# Minibinder interface with a Jannaschia DUF6455 protein

The target is a DUF6455 domain-containing protein from Jannaschia.

Target sequence: MTNRPHPLGDVRLHLNLMRDMAKATGTDTETAFSEGRLHHAEWADALTRCRNCRSAEACRHWLDEYEALPRVIPEACENHAFFTDIQAAQLTR

Starting binder: SDDENFDILVKYAKKKKIGGKSLFTMMQNYDSDEVVKKMKEVVKAIKKDPNDIKKIKALFEKMEKAAKKNQ

All structures and outcomes here are computed predictions, with no measured affinity behind them.

## Helix 2 and the loop after it

Trial 1 applies K21R+Q28L+V36L to the starting binder, the first incumbent, and scores far below it. Binder Gln28 in helix 2 rests against target Trp43 and makes a backbone hydrogen bond to target Arg19, whereas leucine only grazes Arg19. Arginine at 21 gives up the lysine's packing against target Phe33, and Leu36 finds no lasting contact. Weaker anchoring of helix 2 is a plausible cause.

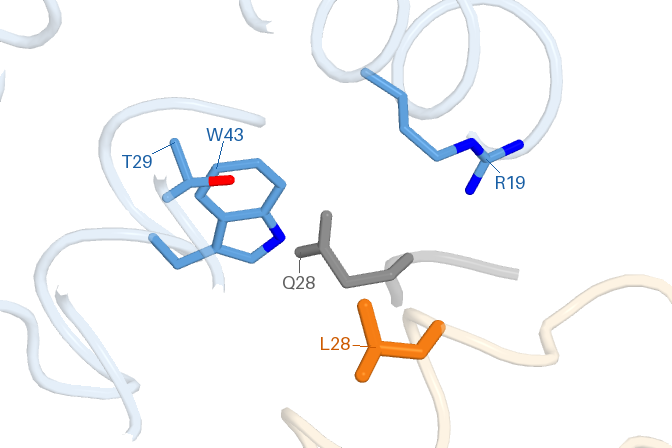
Q28L beside target Arg19, Thr29 and Trp43, with the old side chain gray, the new one orange and target residues blue. Each close-up shows one of several predicted models, with close polar atoms joined by dashes; the description keeps to bonds found in a majority of the models.

Trial 2, D3E+F24I+D31E, is strongly disfavored by the calculation. In the incumbent, Phe24 lies among target Thr29, Glu30, Phe33, Leu38 and Trp43, while Asp3 and Asp31 form salt bridges with target Arg51 and Arg19, respectively. Isoleucine may fill the aromatic patch poorly, and longer acids may sit out of register, but the variant has no reliable placement in which to check either idea.

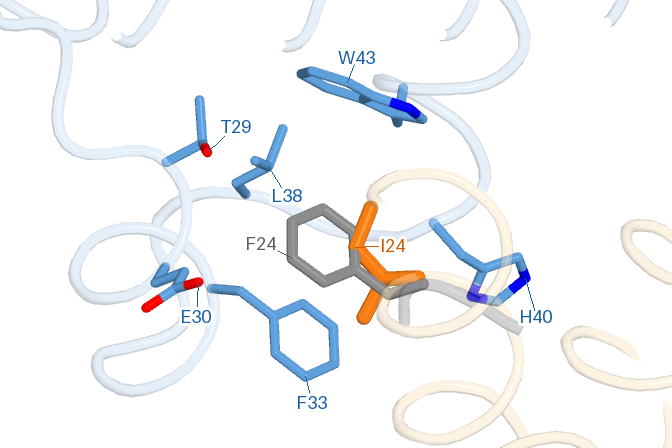
F24I among target Thr29, Glu30, Phe33, Leu38 and Trp43.

With L23Y+Q28N, trial 3 comes out far behind in the prediction. Binder Tyr23 adds a hydrogen bond to target His40, but the shorter Asn28 only brushes target Arg19 and Trp43. Binder Asp3 also loses its salt bridge to target Arg51. The new bond apparently cannot make up for what is lost.

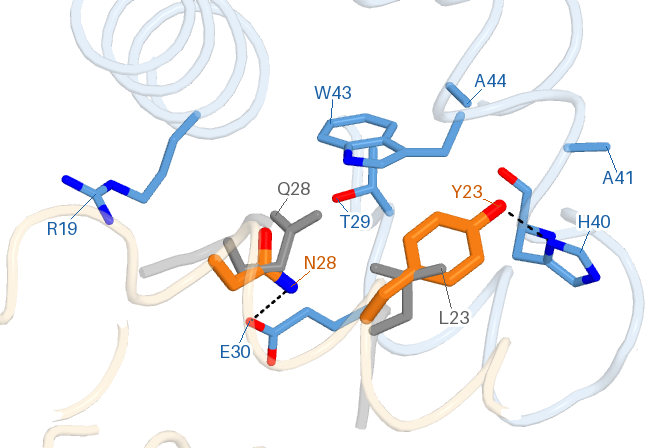
L23Y+Q28N near target Arg19, His40 and Trp43.

## Helix 1 and the surface around target Val11 and Arg12

Trial 4 combines F6Y+G20H+Y30E and scores below the incumbent. The ring of binder Tyr30, in the loop after helix 2, covers target Val11, Arg12 and Leu15. Glutamate, a poor match for a largely nonpolar surface, makes only a backbone hydrogen bond to target Arg19. Binder Tyr6 keeps the phenylalanine's contacts with target Val11 and Leu47 but loses Leu15, while binder His20 settles against target His40.

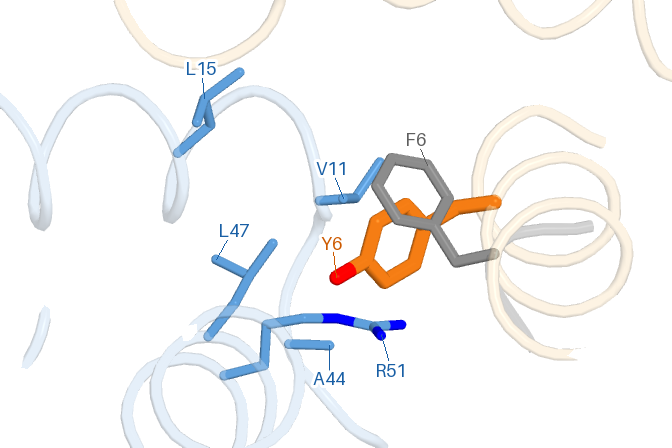
F6Y next to target Val11, Leu15 and Leu47.

Trial 5 pairs F6Y+E61K and scores above the incumbent, so both swaps carry forward. Binder Tyr6 again rests on target Val11 and Leu47, and binder Asp3 now lies against Val11 and hydrogen bonds to its backbone, despite the nearby negative charge of target Asp10. Position 61 in helix 4 has no lasting target contact before or after. Neither swap is isolated, though the result suggests that G20H or Y30E caused the setback in trial 4.

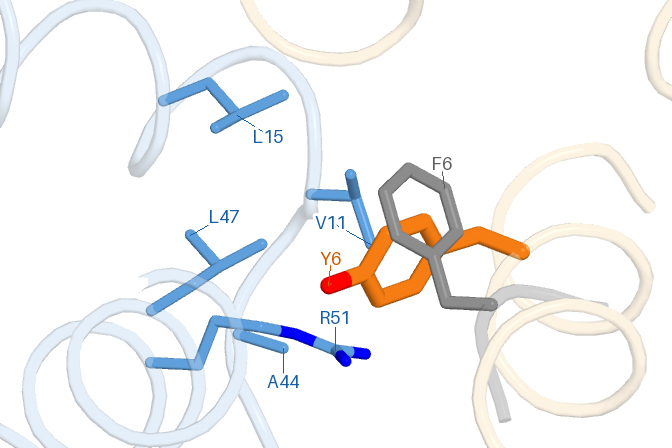
F6Y with target Val11, Leu15, Ala44, Leu47 and Arg51.

The L23I+V36I variant of trial 6 is expected to be a much weaker binder than the new incumbent. Binder position 23 loses its faint touch on target His40, and Ile36 in helix 3 skims target Arg12 just as valine does. Such small contact changes do not explain the drop.

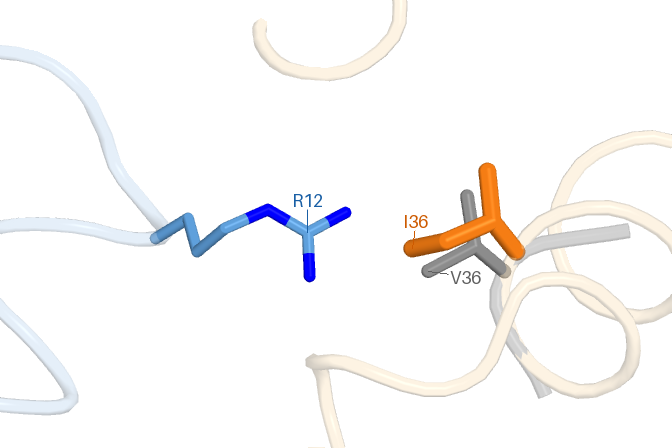
V36I beside target Arg12.

In trial 7, D3N+S32V+V36I comes out far behind in the prediction. Binder Asn3 removes the charge near target Asp10 and keeps the hydrogen bond to the Val11 backbone, but no longer packs there. Loop residue Val32 reaches target Arg12 and Leu15, which serine does not, and Ile36 also leans on Arg12. Meanwhile binder Tyr30 loses Val11 and its backbone hydrogen bond to Arg12, so the added contacts may displace more useful ones.

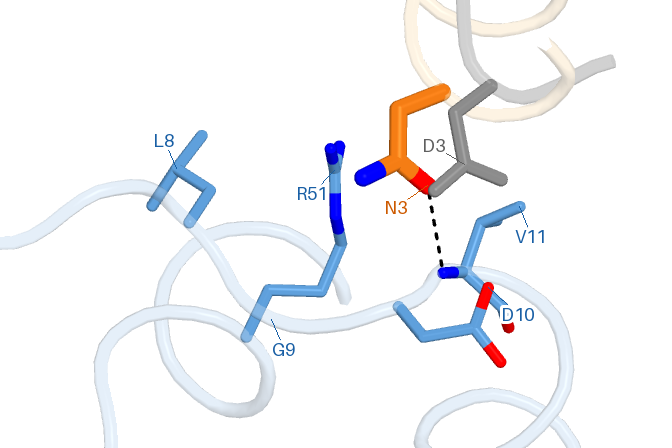
D3N near target Asp10, Val11 and Arg51.

Trial 8, D3N+S32V, is disfavored by the calculation. Binder Asn3 and Val32 make the same contacts as in trial 7, and Tyr30 suffers the same losses. The drop is smaller without V36I, which suggests that isoleucine is a burden in this setting, perhaps because it competes with Val32 for room at target Arg12.

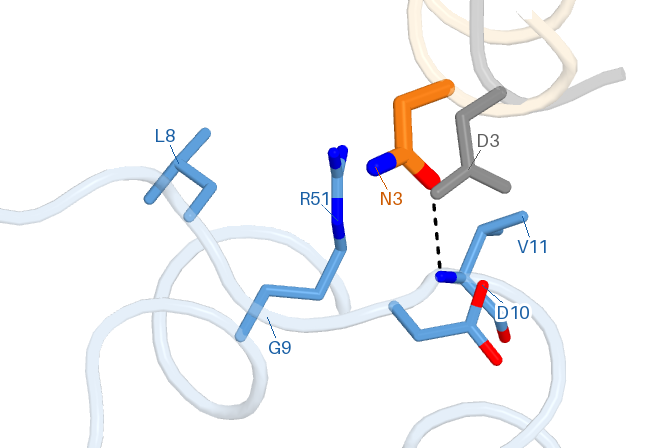
D3N alongside target Leu8, Gly9, Asp10, Val11 and Arg51.

## Helices 1 and 2 around target His40 and Trp43

Trial 9 introduces K14F+F24M+D31S and scores far below the incumbent. The swaps remove the charges that pair binder Lys14 with target Asp45 and binder Asp31 with target Arg12 and Arg19, along with the ring that meets target Phe33, Leu38 and Trp43. Any of these could matter, and the modelled complex is too uncertain to show what replaces them.

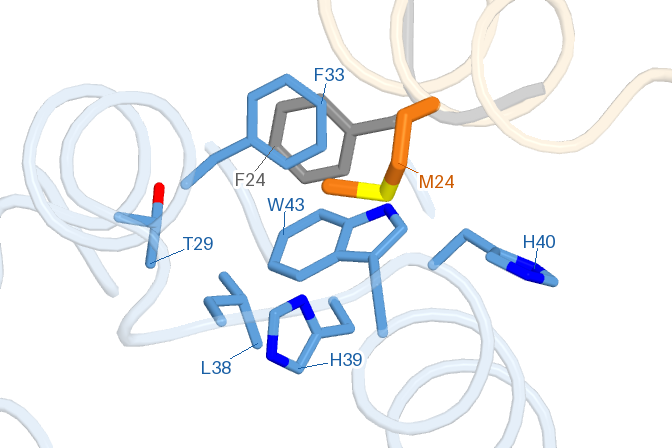
F24M facing target Phe33, Leu38, His40 and Trp43.

D3R+K14H, in trial 10, is heavily disfavored by the calculation. No dependable binding arrangement emerges. Arginine at binder position 3 might seem a good partner for target Asp10, but it is much bulkier than the aspartate tucked against target Val11 and could be repelled by target Arg51. Mostly neutral histidine is also unlikely to sustain the salt bridge from binder Lys14 to target Asp45.

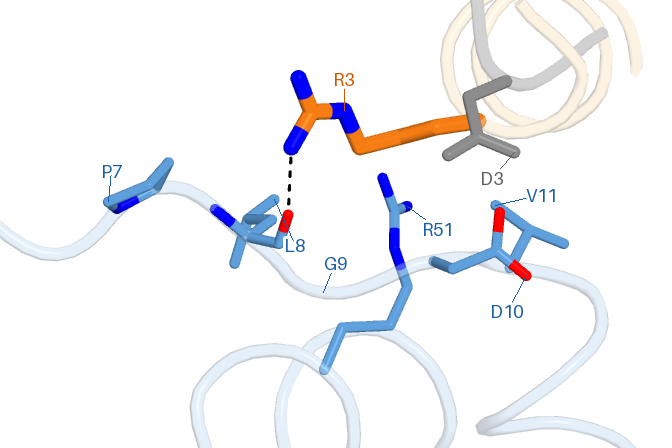
D3R near target Asp10, Val11 and Arg51.

Trial 11, K14M+L23V+M27R, is expected to be a far weaker binder. Binder Met27 in helix 2 nestles against target Leu15, Trp43 and Leu47. Arginine keeps Trp43 and gains a salt bridge to target Glu30, but leaves both leucines. Binder Met14 cannot pair with target Asp45, Val23 loses touch with the target, and binder Asp31 gives up its bridge to target Arg19. The new charge pair seems a poor trade.

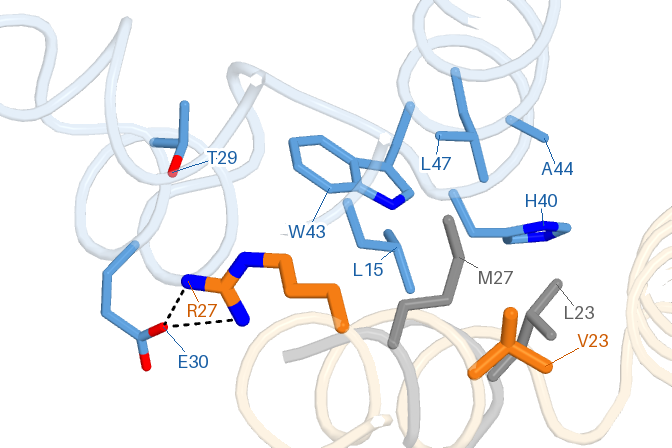
M27R+L23V with target Leu15, Glu30, His40, Trp43 and Leu47.

For trial 12, Y6Q+G20P, the prediction puts the variant far behind. The binder docks differently, with position 6 leaving target Val11 and Leu47 to lie against Phe33 and His39 and bond to the backbone of Leu38 and His40. Losing the aromatic ring may release helix 1, and proline, which makes no lasting target contact, may distort helix 2.

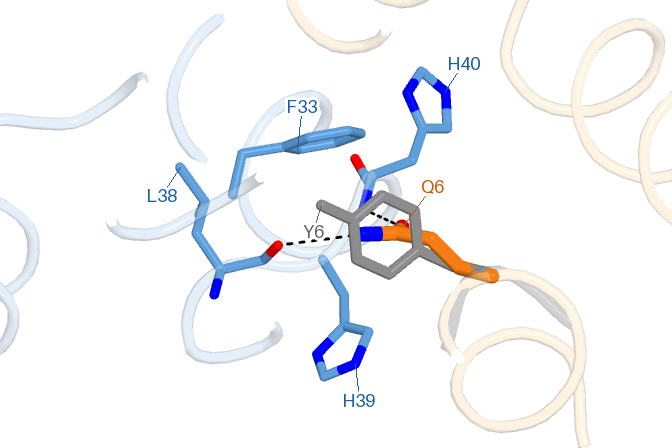
Y6Q near target Phe33, Leu38, His39 and His40, with the old binder superimposed on the new pose.

## The binder loop and its neighbors around target Arg12 and Arg19

Trial 13 makes K21I+L23F+Y30H and scores far below the incumbent. The swaps alter the binder residues that meet target Phe33, His40 and the Val11, Arg12 and Leu15 patch, respectively. Smaller, more polar histidine may cover that patch less well than tyrosine, although the variant cannot be positioned reliably enough to tell.

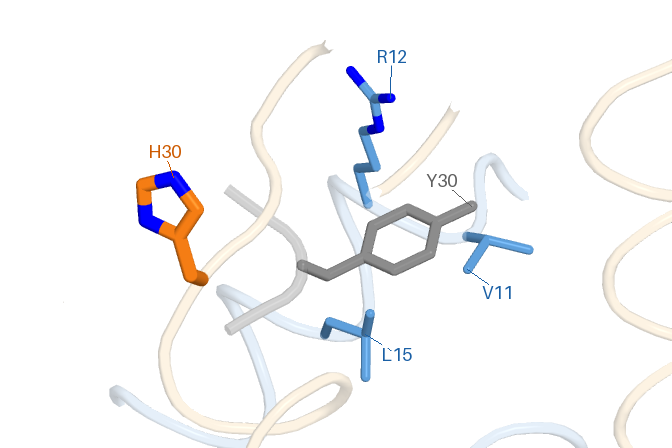
Y30H beside target Val11, Arg12 and Leu15.

The G20K+Q28D pair in trial 14 is strongly disfavored by the calculation. Binder Asp28 trades light contact with target Glu30 and Trp43 for a salt bridge to Arg19, while Lys20 hardly reaches the target. Elsewhere binder Lys21 leaves target Phe33, Tyr30 leaves target Leu15, and Asp31 loses its backbone hydrogen bond to target Arg12. Again, a new salt bridge accompanies losses in the surrounding interface.

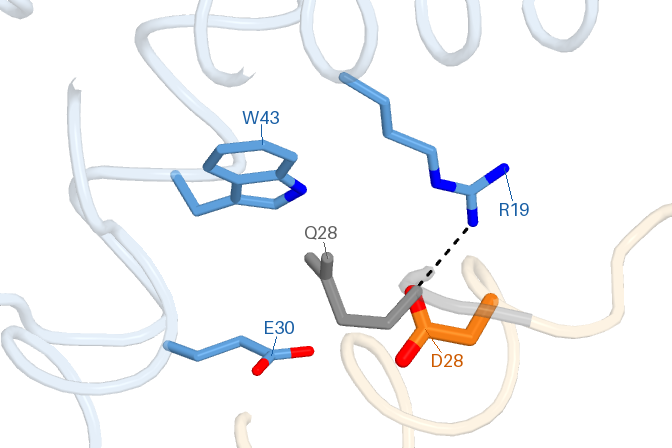
Q28D with target Arg19, Glu30 and Trp43.

Trial 15, D3S+D31L, comes out far behind in the prediction. Binder Ser3 hydrogen bonds to target Arg51 and the Val11 backbone but loses the packing on Val11. Binder Leu31 keeps the backbone bond to target Arg12 and lies against Arg12 and Leu15, yet cannot form the aspartate's salt bridges. Binder Tyr30 also loses part of its hold. An acid probably suits this arginine-lined spot better than a hydrocarbon.

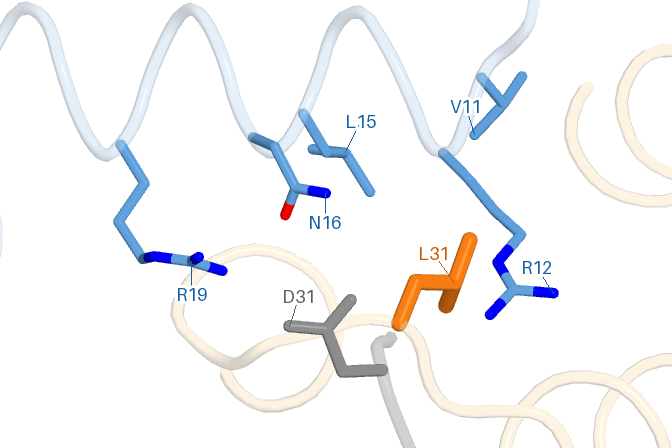
D31L near target Arg12, Leu15, Asn16 and Arg19.

With D3Y+Q28D, trial 16 is expected to be a much weaker binder. A bulky ring replaces the small acid beside target Val11, and a negative charge replaces the glutamine near target Glu30 and Trp43. No trustworthy complex is predicted, and since Q28D also appears in trial 14, the loss cannot be pinned on tyrosine.

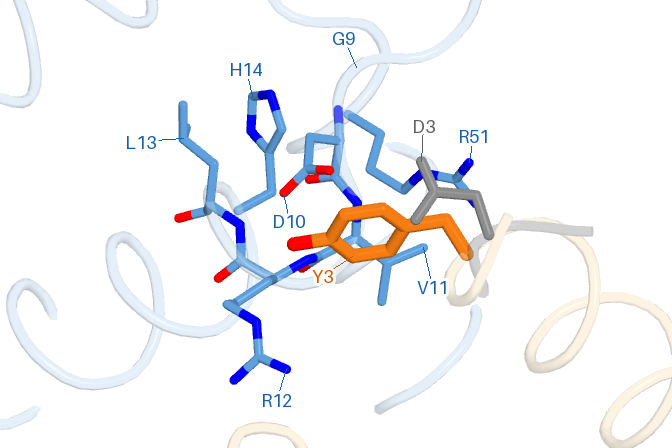
D3Y near target Asp10, Val11 and Arg51, with the variant superimposed on the earlier design's pose.

## Binder position 27 between target Leu15 and Trp43

Trial 17, M27E+N29H+V36I, is favored by the calculation and becomes the incumbent. Binder Glu27 gives up methionine's packing on target Trp43 and Leu47, but stays against Leu15, meets His40, and hydrogen bonds to both His40 and Trp43. A carboxylate suits the NH groups of those rings, which may explain the gain. Binder His29 grazes target Arg19, Ile36 rests on target Arg12, and Tyr6 reaches target Leu15. No swap is isolated, and V36I has also appeared in disfavored variants.

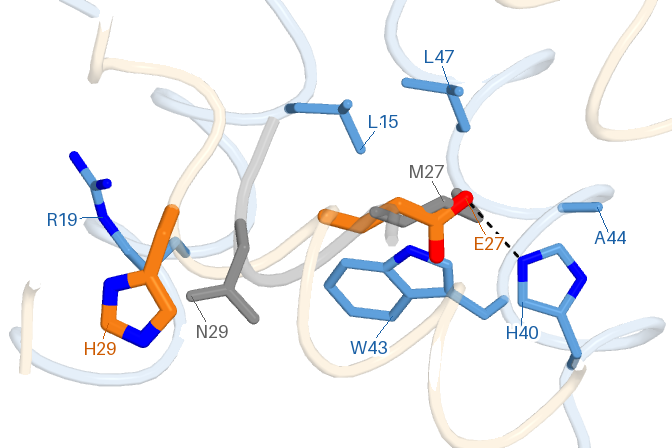
M27E+N29H with target Leu15, Arg19, His40 and Trp43.

Trial 18 applies D3S+E27M+Y30F and scores far below that incumbent. The binder shifts on the target. Its Met27 regains nonpolar packing but loses the hydrogen bonds to target His40 and Trp43, and Ser3 lacks the salt bridge to target Arg51. Binder Phe30 leaves target Val11, Arg12 and Leu15 for a backbone hydrogen bond to Arg19. With so much moving together, the value of the tyrosine hydroxyl remains unclear.

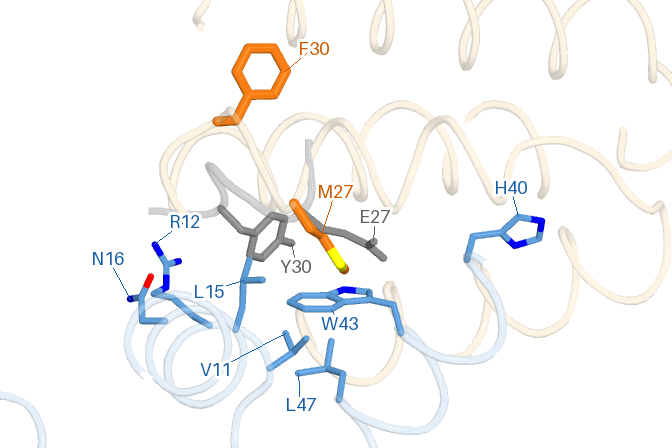
E27M+Y30F among target Val11, Arg12, Leu15, His40 and Trp43.

## What the target asks of a binder

The best design is that of trial 17. It carries F6Y+M27E+N29H+V36I+E61K and comes out far ahead of the start in the prediction, with a confidently modelled interface.

Final binder: SDDENYDILVKYAKKKKIGGKSLFTMEQHYDSDEVIKKMKEVVKAIKKDPNDIKKIKALFKKMEKAAKKNQ

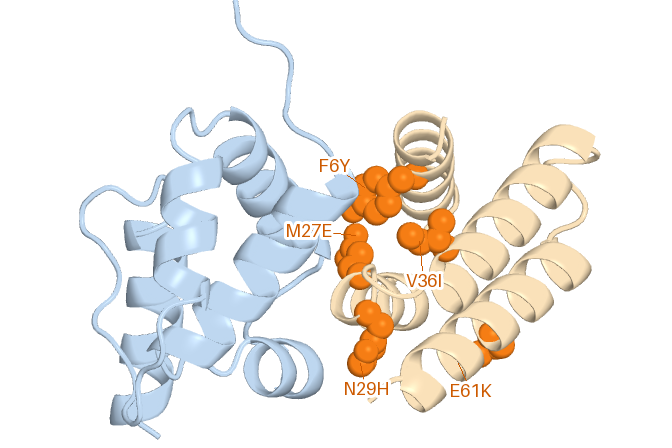
The whole final complex, with the target pale blue, the binder pale orange and side chains that differ from the start as orange spheres.

The predictions favor aromatic side chains on the target's nonpolar patches: binder Tyr6 on Val11, Leu15 and Leu47, binder Phe24 among Phe33, Leu38 and Trp43, and binder Tyr30 across Val11, Arg12 and Leu15. Between them, the preferred design has Glu27 accepting hydrogen bonds from target His40 and Trp43, and Gln28 reaching target Arg19, Glu30 and Trp43. Binder Lys21, Leu23 and Ile36 add packing on target Phe33, His40 and Arg12, respectively.

They also favor short acids facing the target's arginines, with binder Asp3 at Arg51, Asp31 at Arg19 and Asp33 at Arg12. Asp3 appears worth keeping despite nearby target Asp10, since every variant that replaces it falls behind.

Because the swaps come in groups, rules for single positions remain inferences. The calculation disfavors combinations that remove the aromatic rings, replace Gln28 or Asp31, or put arginine at 27 or proline at 20, and it generally disfavors new contacts bought at the cost of the packing around Tyr30.